The target, a STAS/SEC14 domain-containing protein from Methylomonas, had this sequence: MERFRLSFCNAIKLDDDLAEFVVDEGVEFNLARVEEYHAWIVAHLQSPYLLLVHKVNAYHYDFASQTALGTLPGIKAAAFVVYSHISELTTQVMLSMPRDADWVYRIFNNRDDALIWLGTQRECHAQAVSLEGKF

The starting binder was a nanobody (VHH): EVQLVESGGGLVQPGGSLTLSCAASGSTSGIIAMAWYRQAPGKKRELVAGIISSGDTLYMDSVKGRFTISRDNAKNSVYLQMNSLRAEDTAVYYCAASVELRDRNKNYWGQGTLVTVSS

Computed backbone of the complex, before any changes:
Amino acid sequence: MERFRLSFCNAIKLDDDLAEFVVDEGVEFNLARVEEYHAWIVAHLQSPYLLLVHKVNAYHYDFASQTALGTLPGIKAAAFVVYSHISELTTQVMLSMPRDADWVYRIFNNRDDALIWLGTQRECHAQAVSLEGKF
Amino acid sequence: EVQLVESGGGLVQPGGSLTLSCAASGSTSGIIAMAWYRQAPGKKRELVAGIISSGDTLYMDSVKGRFTISRDNAKNSVYLQMNSLRAEDTAVYYCAASVELRDRNKNYWGQGTLVTVSS
Repeated sequence: MERFRLSFCNAIKLDDDLAEFVVDEGVEFNLARVEEYHAWIVAHLQSPYLLLVHKVNAYHYDFASQTALGTLPGIKAAAFVVYSHISELTTQVMLSMPRDADWVYRIFNNRDDALIWLGTQRECHAQAVSLEGKF
Repeated sequence: EVQLVESGGGLVQPGGSLTLSCAASGSTSGIIAMAWYRQAPGKKRELVAGIISSGDTLYMDSVKGRFTISRDNAKNSVYLQMNSLRAEDTAVYYCAASVELRDRNKNYWGQGTLVTVSS
């Protein structure tokens, strides 16, 4: 388990393909920070990547960055751990916007469930199950 | 599979208005969000406005107060009302939709409608 410091977050490499991230309190996650985040993943992990993001601190994406997430080639799955109902709602809004990638993600209320789910994604192709959406 | 068809683009003078429409057809029950993107020549396609199934909306800063996204669930359609148009709004406008599957989003795109703002 190796710990890394980016300009705006801490990263912990848990395995060759797996890392977790905690963004600092009050950060504006802009396109330059998205690029730094993606560059770190490419430099330190082996694709296909498994990513665990902890939304323990309050931070936000600027408008241009919201749909840049998930567009890094090679992401197998991303788990987002939320610690409040408000964070869950805002995370759902951000992740639901259409973007230039079909990505696999899930929102969790605790780290252990997120890690279990990521482990299942490593061992199988993402299962496409039609979900009833609202519009 | 979702199909998106945009309409309403055209030539307009600065300060003018246009309404873009996007009709969704096919397996539309899974749509969780719809959005308008635009692409000016030589630039990356950028998000302009979005609307989620709850009705919540979001806008890029340069269009706030000028553009309004809305939807008509009975027609599976979204609209972009564009007021106080400027030359920098000239672009091909694309409708996009996100369909949430169990563990991923699938995105669908329209073919685009050209908006030209010119005197």

The site centered on a target loop running from Met97 to Asp102, flanked by a helix bearing Ser96 and a strand running from Trp103 to Arg106. The nanobody's CDR1 lay against Ser96, Met97 and Pro98, its CDR3 followed the loop and strand, and its CDR2 and framework covered the nearby helical residue Phe63. Numbering is sequential along each chain and follows no antibody scheme. Every structure and outcome here reflects a computer model's view of the interface, and none was measured in a laboratory.

The first step, R102G, removed a CDR3 side chain that only grazed target Arg106. Predicted affinity rose, and the change was kept. Gly102 made no lasting contact, but binder Asp103 gained a hydrogen bond to target Trp117, and binder Lys106 settled against target Asp102. Removing a positive charge beside another arginine may have eased repulsion, or glycine may have let the loop sit more comfortably.

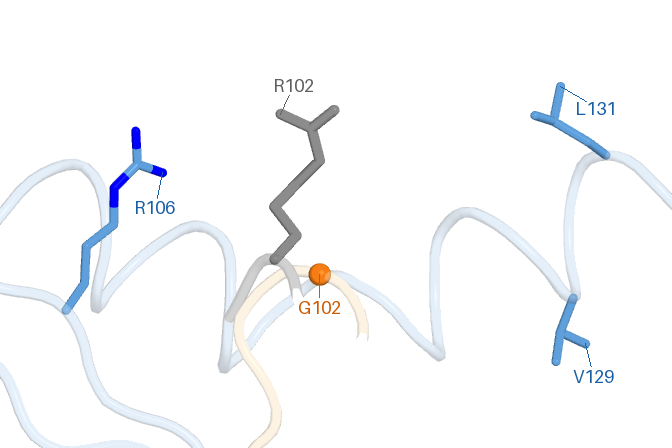
R102G is shown with the old side chain in gray, the new residue in orange, and target Arg106, Val129 and Leu131 in blue. Only one of the repeated predictions is pictured each time, with dashes for its possible hydrogen bonds; the description keeps to bonds found in a majority of the models.

Next, A33I put a branched side chain in CDR1, where alanine had rested against target Ser96 and Met97. The variant was predicted to bind far worse, and alanine stayed. No reliable pose emerged, but a plausible explanation is that the end of the target helix left room for little more than a methyl group.

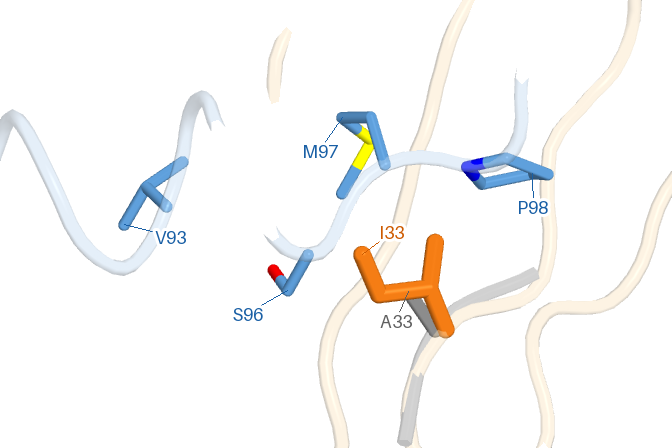
A33I is overlaid on the earlier pose beside target Val93, Ser96, Met97 and Pro98.

A96V added two methyl groups to a CDR3 alanine that touched target Pro98. This was expected to hurt badly and was dropped. The complex could not be modelled with confidence. Valine suits a proline ring chemically, so the likelier problem was its bulk.

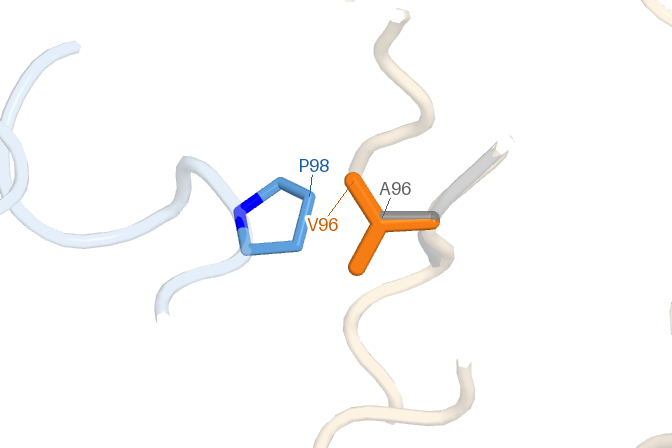
A96V is overlaid on the earlier pose next to target Pro98.

With R104G, CDR3 gave up an arginine that lay against target Val104. Predicted affinity fell sharply, so arginine was retained. The binding geometry became uncertain, perhaps because a second glycine close to Gly102 made the backbone too flexible where it ran along the target strand.

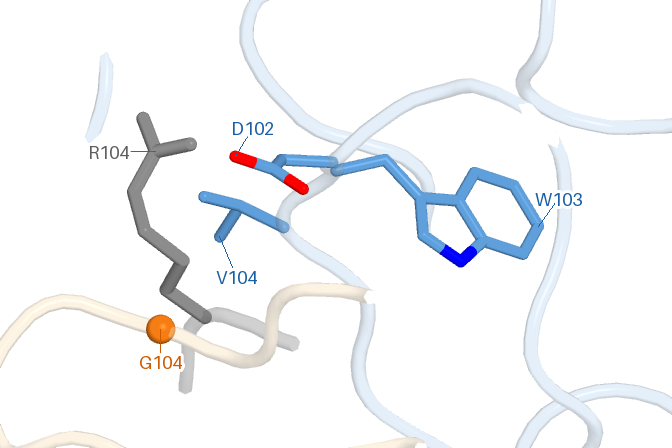
R104G appears on the earlier pose with target Asp102, Trp103 and Val104.

A33R returned to the alanine facing target Ser96 and Met97, this time with a long, charged side chain. It was predicted to be strongly deleterious and was discarded. No trustworthy contacts could be assigned, though arginine probably had neither space nor a countercharge there.

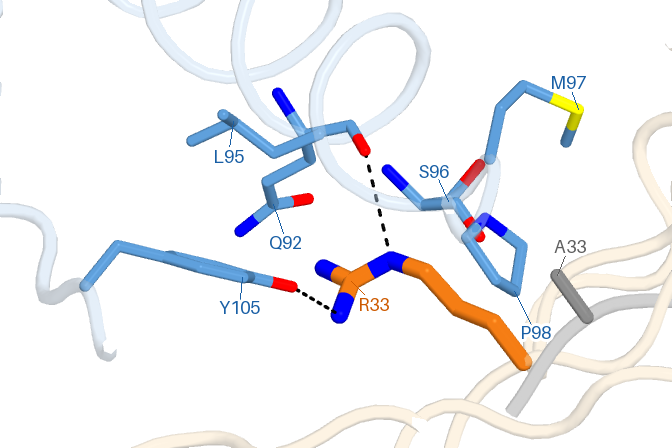
A33R is shown among target Gln92, Leu95, Ser96, Met97, Pro98 and Tyr105.

A33N offered the same two target residues a shorter, neutral amide. This variant, too, was predicted to bind much worse than the best design so far, and it had no dependable pose. Ala33 remained. With hydrophobic, charged and polar replacements faring alike, size was the most likely common cause.

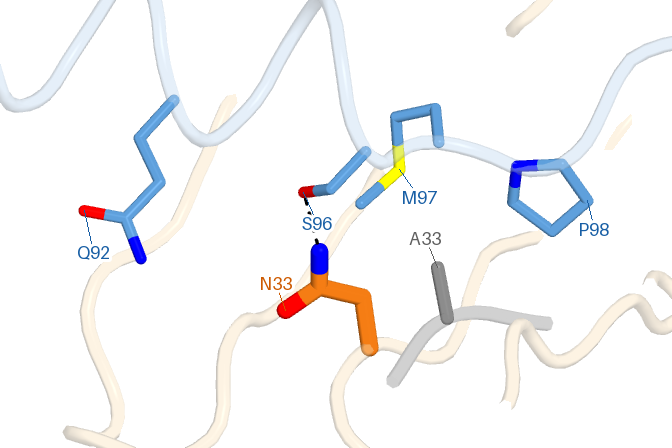
A33N is shown near target Gln92, Ser96, Met97 and Pro98.

The following step, A35I, enlarged another CDR1 alanine, one that contacted target Pro98. The change was predicted to be very damaging and was not kept. The nanobody could no longer be placed reliably, possibly because isoleucine filled space needed by the proline ring.

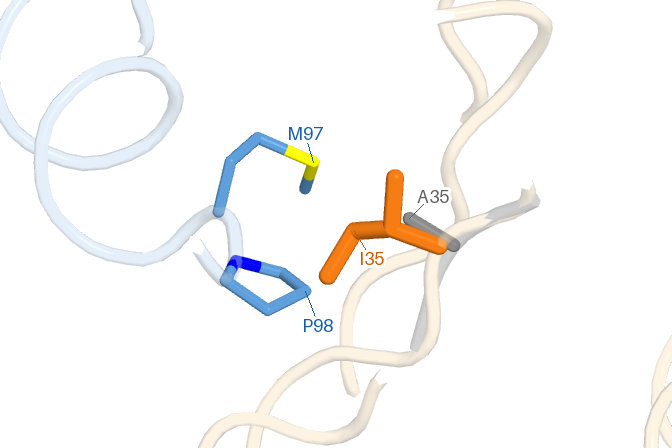
A35I is laid onto the earlier pose beside target Met97 and Pro98.

S98Q lengthened a CDR3 residue that hydrogen-bonded to the backbone of target Ser96 and touched Pro98. The variant was predicted to bind better and became the best design so far. Gln98 formed hydrogen bonds to the backbone of target Leu95, Ser96 and Met97 and to Tyr105, while lying against Ser96 and Pro98. Helix ends often expose backbone groups with unmet hydrogen-bonding capacity, and the longer amide seemed well placed to reach them. That apparently outweighed some losses: binder Ala33 and Ile52 parted from target Met97, and binder Asp103 lost a backbone hydrogen bond with target Tyr105.

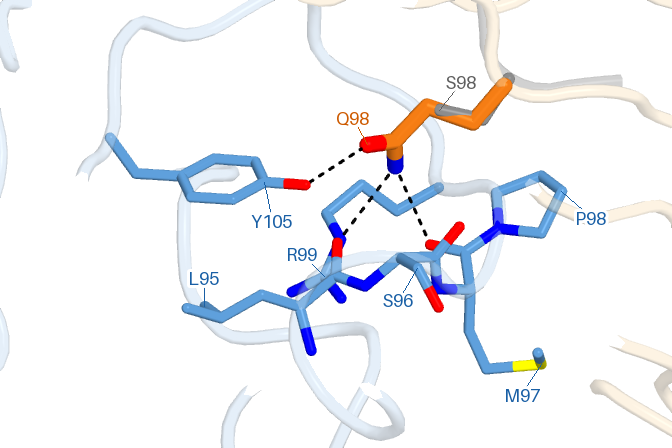
S98Q is shown with target Leu95 through Arg99 and Tyr105.

N107K replaced a CDR3 asparagine that touched target Pro98 and hydrogen-bonded to Asp102 and to the backbone of Arg99 and Ala101. Predicted affinity dropped steeply, and asparagine stayed. No convincing pose was found. Although the target loop carried acidic residues, lysine can only donate hydrogen bonds, and it probably could not stand in for a short amide that both donates and accepts.

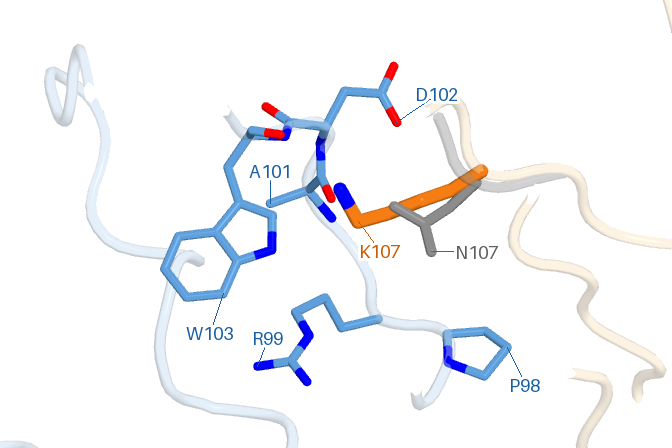
N107K is overlaid on the earlier pose with target Pro98, Arg99, Ala101, Asp102 and Trp103.

A35L placed leucine at the CDR1 position where alanine met target Pro98. It was expected to hurt severely and was set aside. As with isoleucine, the binding mode was unresolved. Moving the branch farther from the backbone brought no rescue, which suggested that volume was the obstacle.

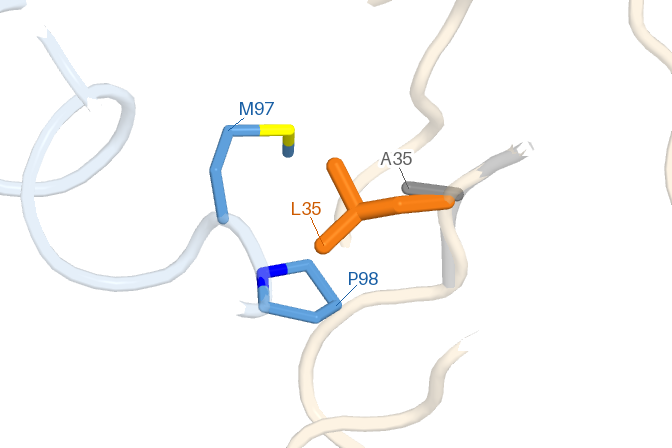
A35L appears on the earlier pose next to target Met97 and Pro98.

Q98I put a hydrocarbon in place of the glutamine bonded to target Tyr105 and the backbone of Leu95 through Met97. The variant was predicted to bind far worse, so Gln98 was retained. Its pose was too uncertain to interpret, but an isoleucine side chain can make none of those hydrogen bonds, and its branch may also have crowded target Pro98.

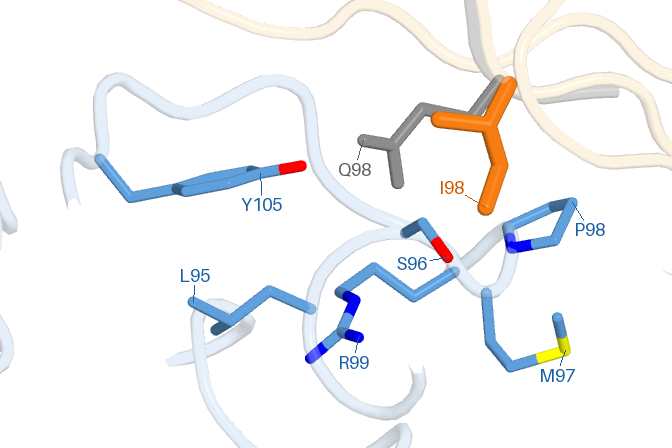
Q98I is laid onto the earlier pose among target Leu95 through Arg99 and Tyr105.

N105H altered a CDR3 residue that paired its backbone with target Trp103 and both touched and hydrogen-bonded to target Tyr105. The change was predicted to be highly beneficial and was carried forward with R102G and S98Q. His105 made the same kinds of contact as asparagine. Nearby, binder Asp103 recovered its backbone bond with target Tyr105 and its hydrogen bond to Trp117, and it pressed against Arg106. The imidazole ring may have fitted the tyrosine better while remaining polar, steadying CDR3 along the strand.

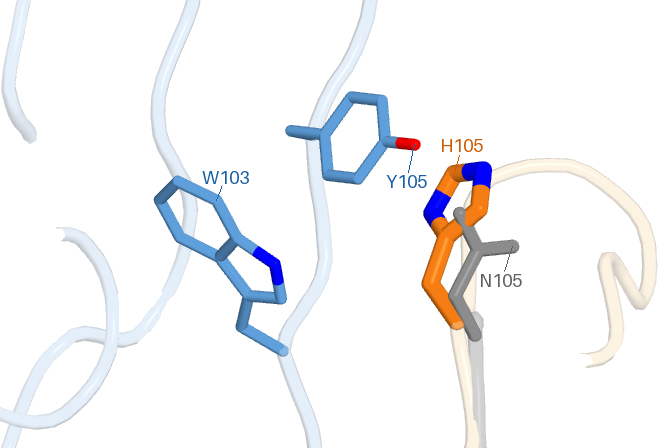
N105H is shown with target Trp103 and Tyr105.

In CDR2, I52L rearranged a side chain that rested on target Val93. It was predicted to be neutral, and isoleucine was kept. Leu52 reached target Met97 as well as Val93, and binder Asn107 regained contact with target Pro98, but these additions brought no evident advantage.

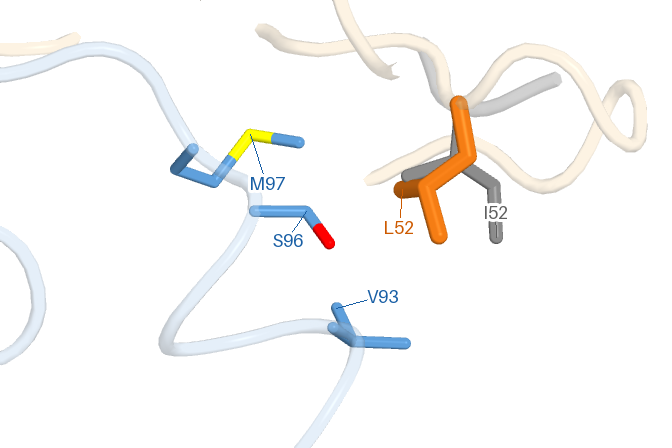
I52L is shown beside target Val93, Ser96 and Met97.

H105I exchanged the histidine engaging target Trp103 and Tyr105 for an aliphatic residue. Predicted affinity fell a long way, and His105 stayed. There was no reliable structure to inspect. Asparagine and histidine could both hydrogen-bond to the tyrosine through their side chains, so losing that ability was a reasonable explanation.

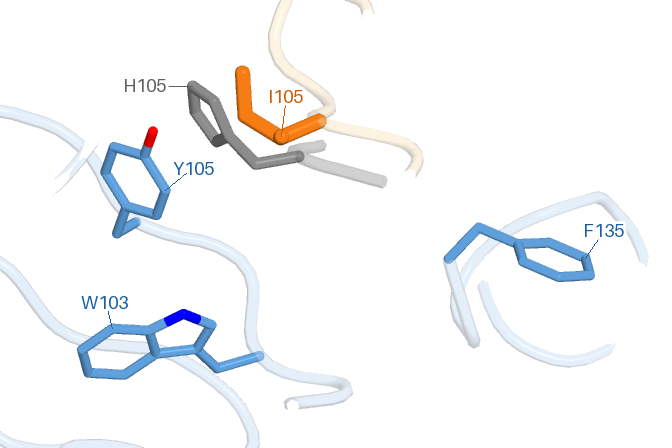
H105I is shown with target Trp103, Tyr105 and Phe135.

I52V trimmed one carbon from the CDR2 residue touching target Val93. The change was predicted to be tolerated, with no clear gain, and was not adopted. Valine preserved the contact. With three aliphatic residues performing similarly, this position seemed undemanding about exact shape.

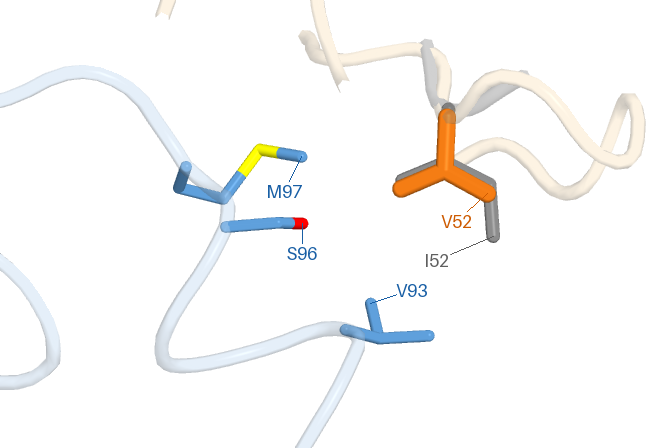
I52V is shown near target Val93, Ser96 and Met97.

N107K was then tried in the design carrying His105, where the asparagine lay against target Arg99 and still bonded to Arg99, Ala101 and Asp102. Once more it was predicted to be strongly deleterious and was rejected. The pose was again indeterminate, suggesting that the improved strand contacts could not compensate for disrupting the hold on the loop.

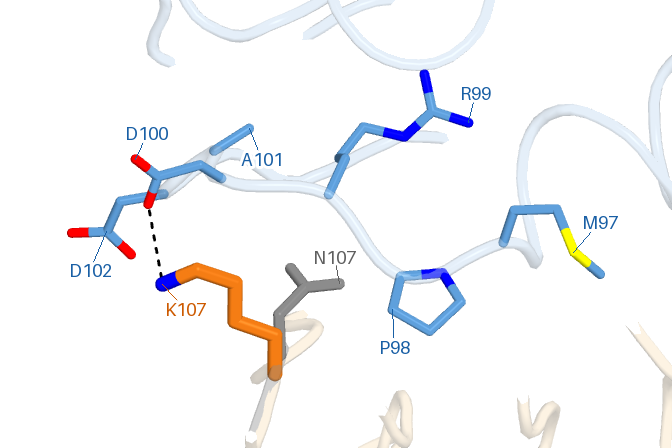
N107K is shown along the target loop from Met97 to Asp102.

N107Y set an aromatic ring in place of the same loop-binding asparagine. The variant was predicted to bind much worse, and Asn107 remained. Tyr107 touched target Ser96 through Arg99 and Trp103, with hydrogen bonds to Trp103 and the Leu95 backbone, but the nanobody shifted. Its Tyr37, Arg45 and Ile52 met target Met97, Phe63 and Leu89, respectively, while its Ile32 and Ala33 left target Ser96 and its Ala35 left Pro98. The ring apparently gained contacts at the expense of the close CDR1 fit and the asparagine's hydrogen bonds.

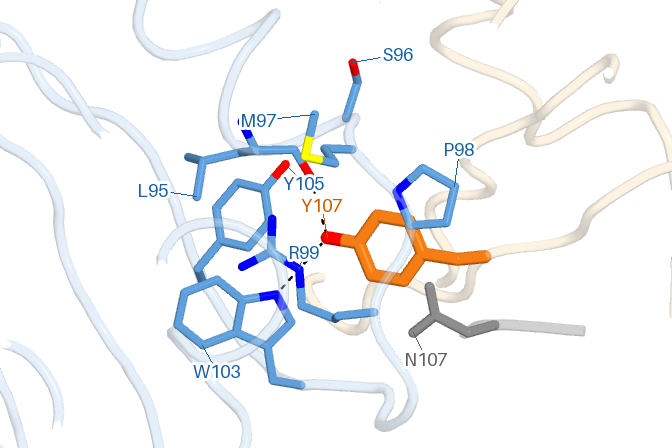
N107Y is shown among target Leu95 through Arg99, Trp103 and Tyr105.

R104S substituted a small polar residue for the CDR3 arginine lying on target Val104. Predicted affinity was essentially unchanged, and arginine stayed. Ser104 only brushed target Trp103 and Val104, and binder Asn107 lost a hydrogen bond to target Asp102. Since serine sufficed where glycine had not, albeit in an earlier design, backbone restraint probably mattered more here than arginine's charge or reach.

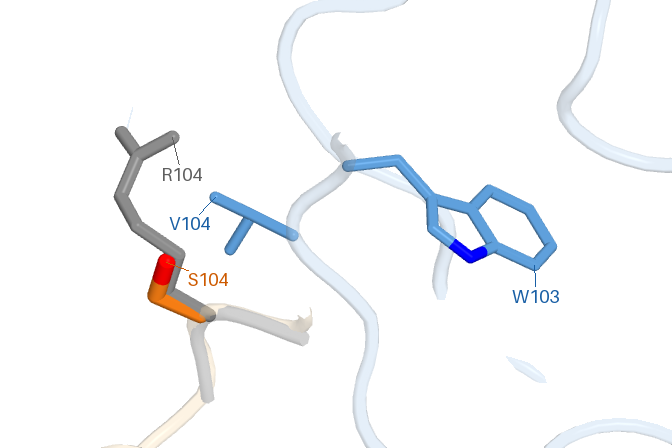
R104S is shown beside target Trp103 and Val104.

The best design overall was R102G/S98Q/N105H, which had a confidently modelled interface and was predicted to bind far better than the starting nanobody: EVQLVESGGGLVQPGGSLTLSCAASGSTSGIIAMAWYRQAPGKKRELVAGIISSGDTLYMDSVKGRFTISRDNAKNSVYLQMNSLRAEDTAVYYCAAQVELGDRHKNYWGQGTLVTVSS

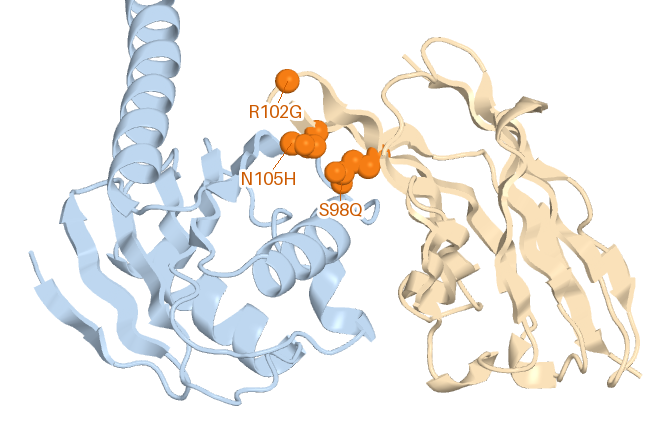
The whole complex is shown with the target in pale blue, the binder in pale orange, and the side chains that differ from the start as orange spheres.

For this target, the predictions favored a close fit around Ser96 and Pro98, supplied by alanines at binder positions 33, 35 and 96. They also favored polar CDR3 residues matched to the target's backbone and nearby side chains: Gln98 at the helix end, Asn107 along the loop, and Asp103 and His105 against the strand, with Asp103 forming a salt bridge to target Arg106. Glycine was preferred to arginine at binder position 102, whereas position 52 accepted isoleucine, leucine or valine, and position 104 accepted arginine or serine. Binder Leu47, Leu58 and Met60 covered target Phe63, and binder Arg45 paired with target Asp100, although these positions were never varied. The predictions argued against enlarging the three alanines, putting isoleucine at 98 or 105, replacing Asn107 with lysine or tyrosine, and introducing glycine at 104.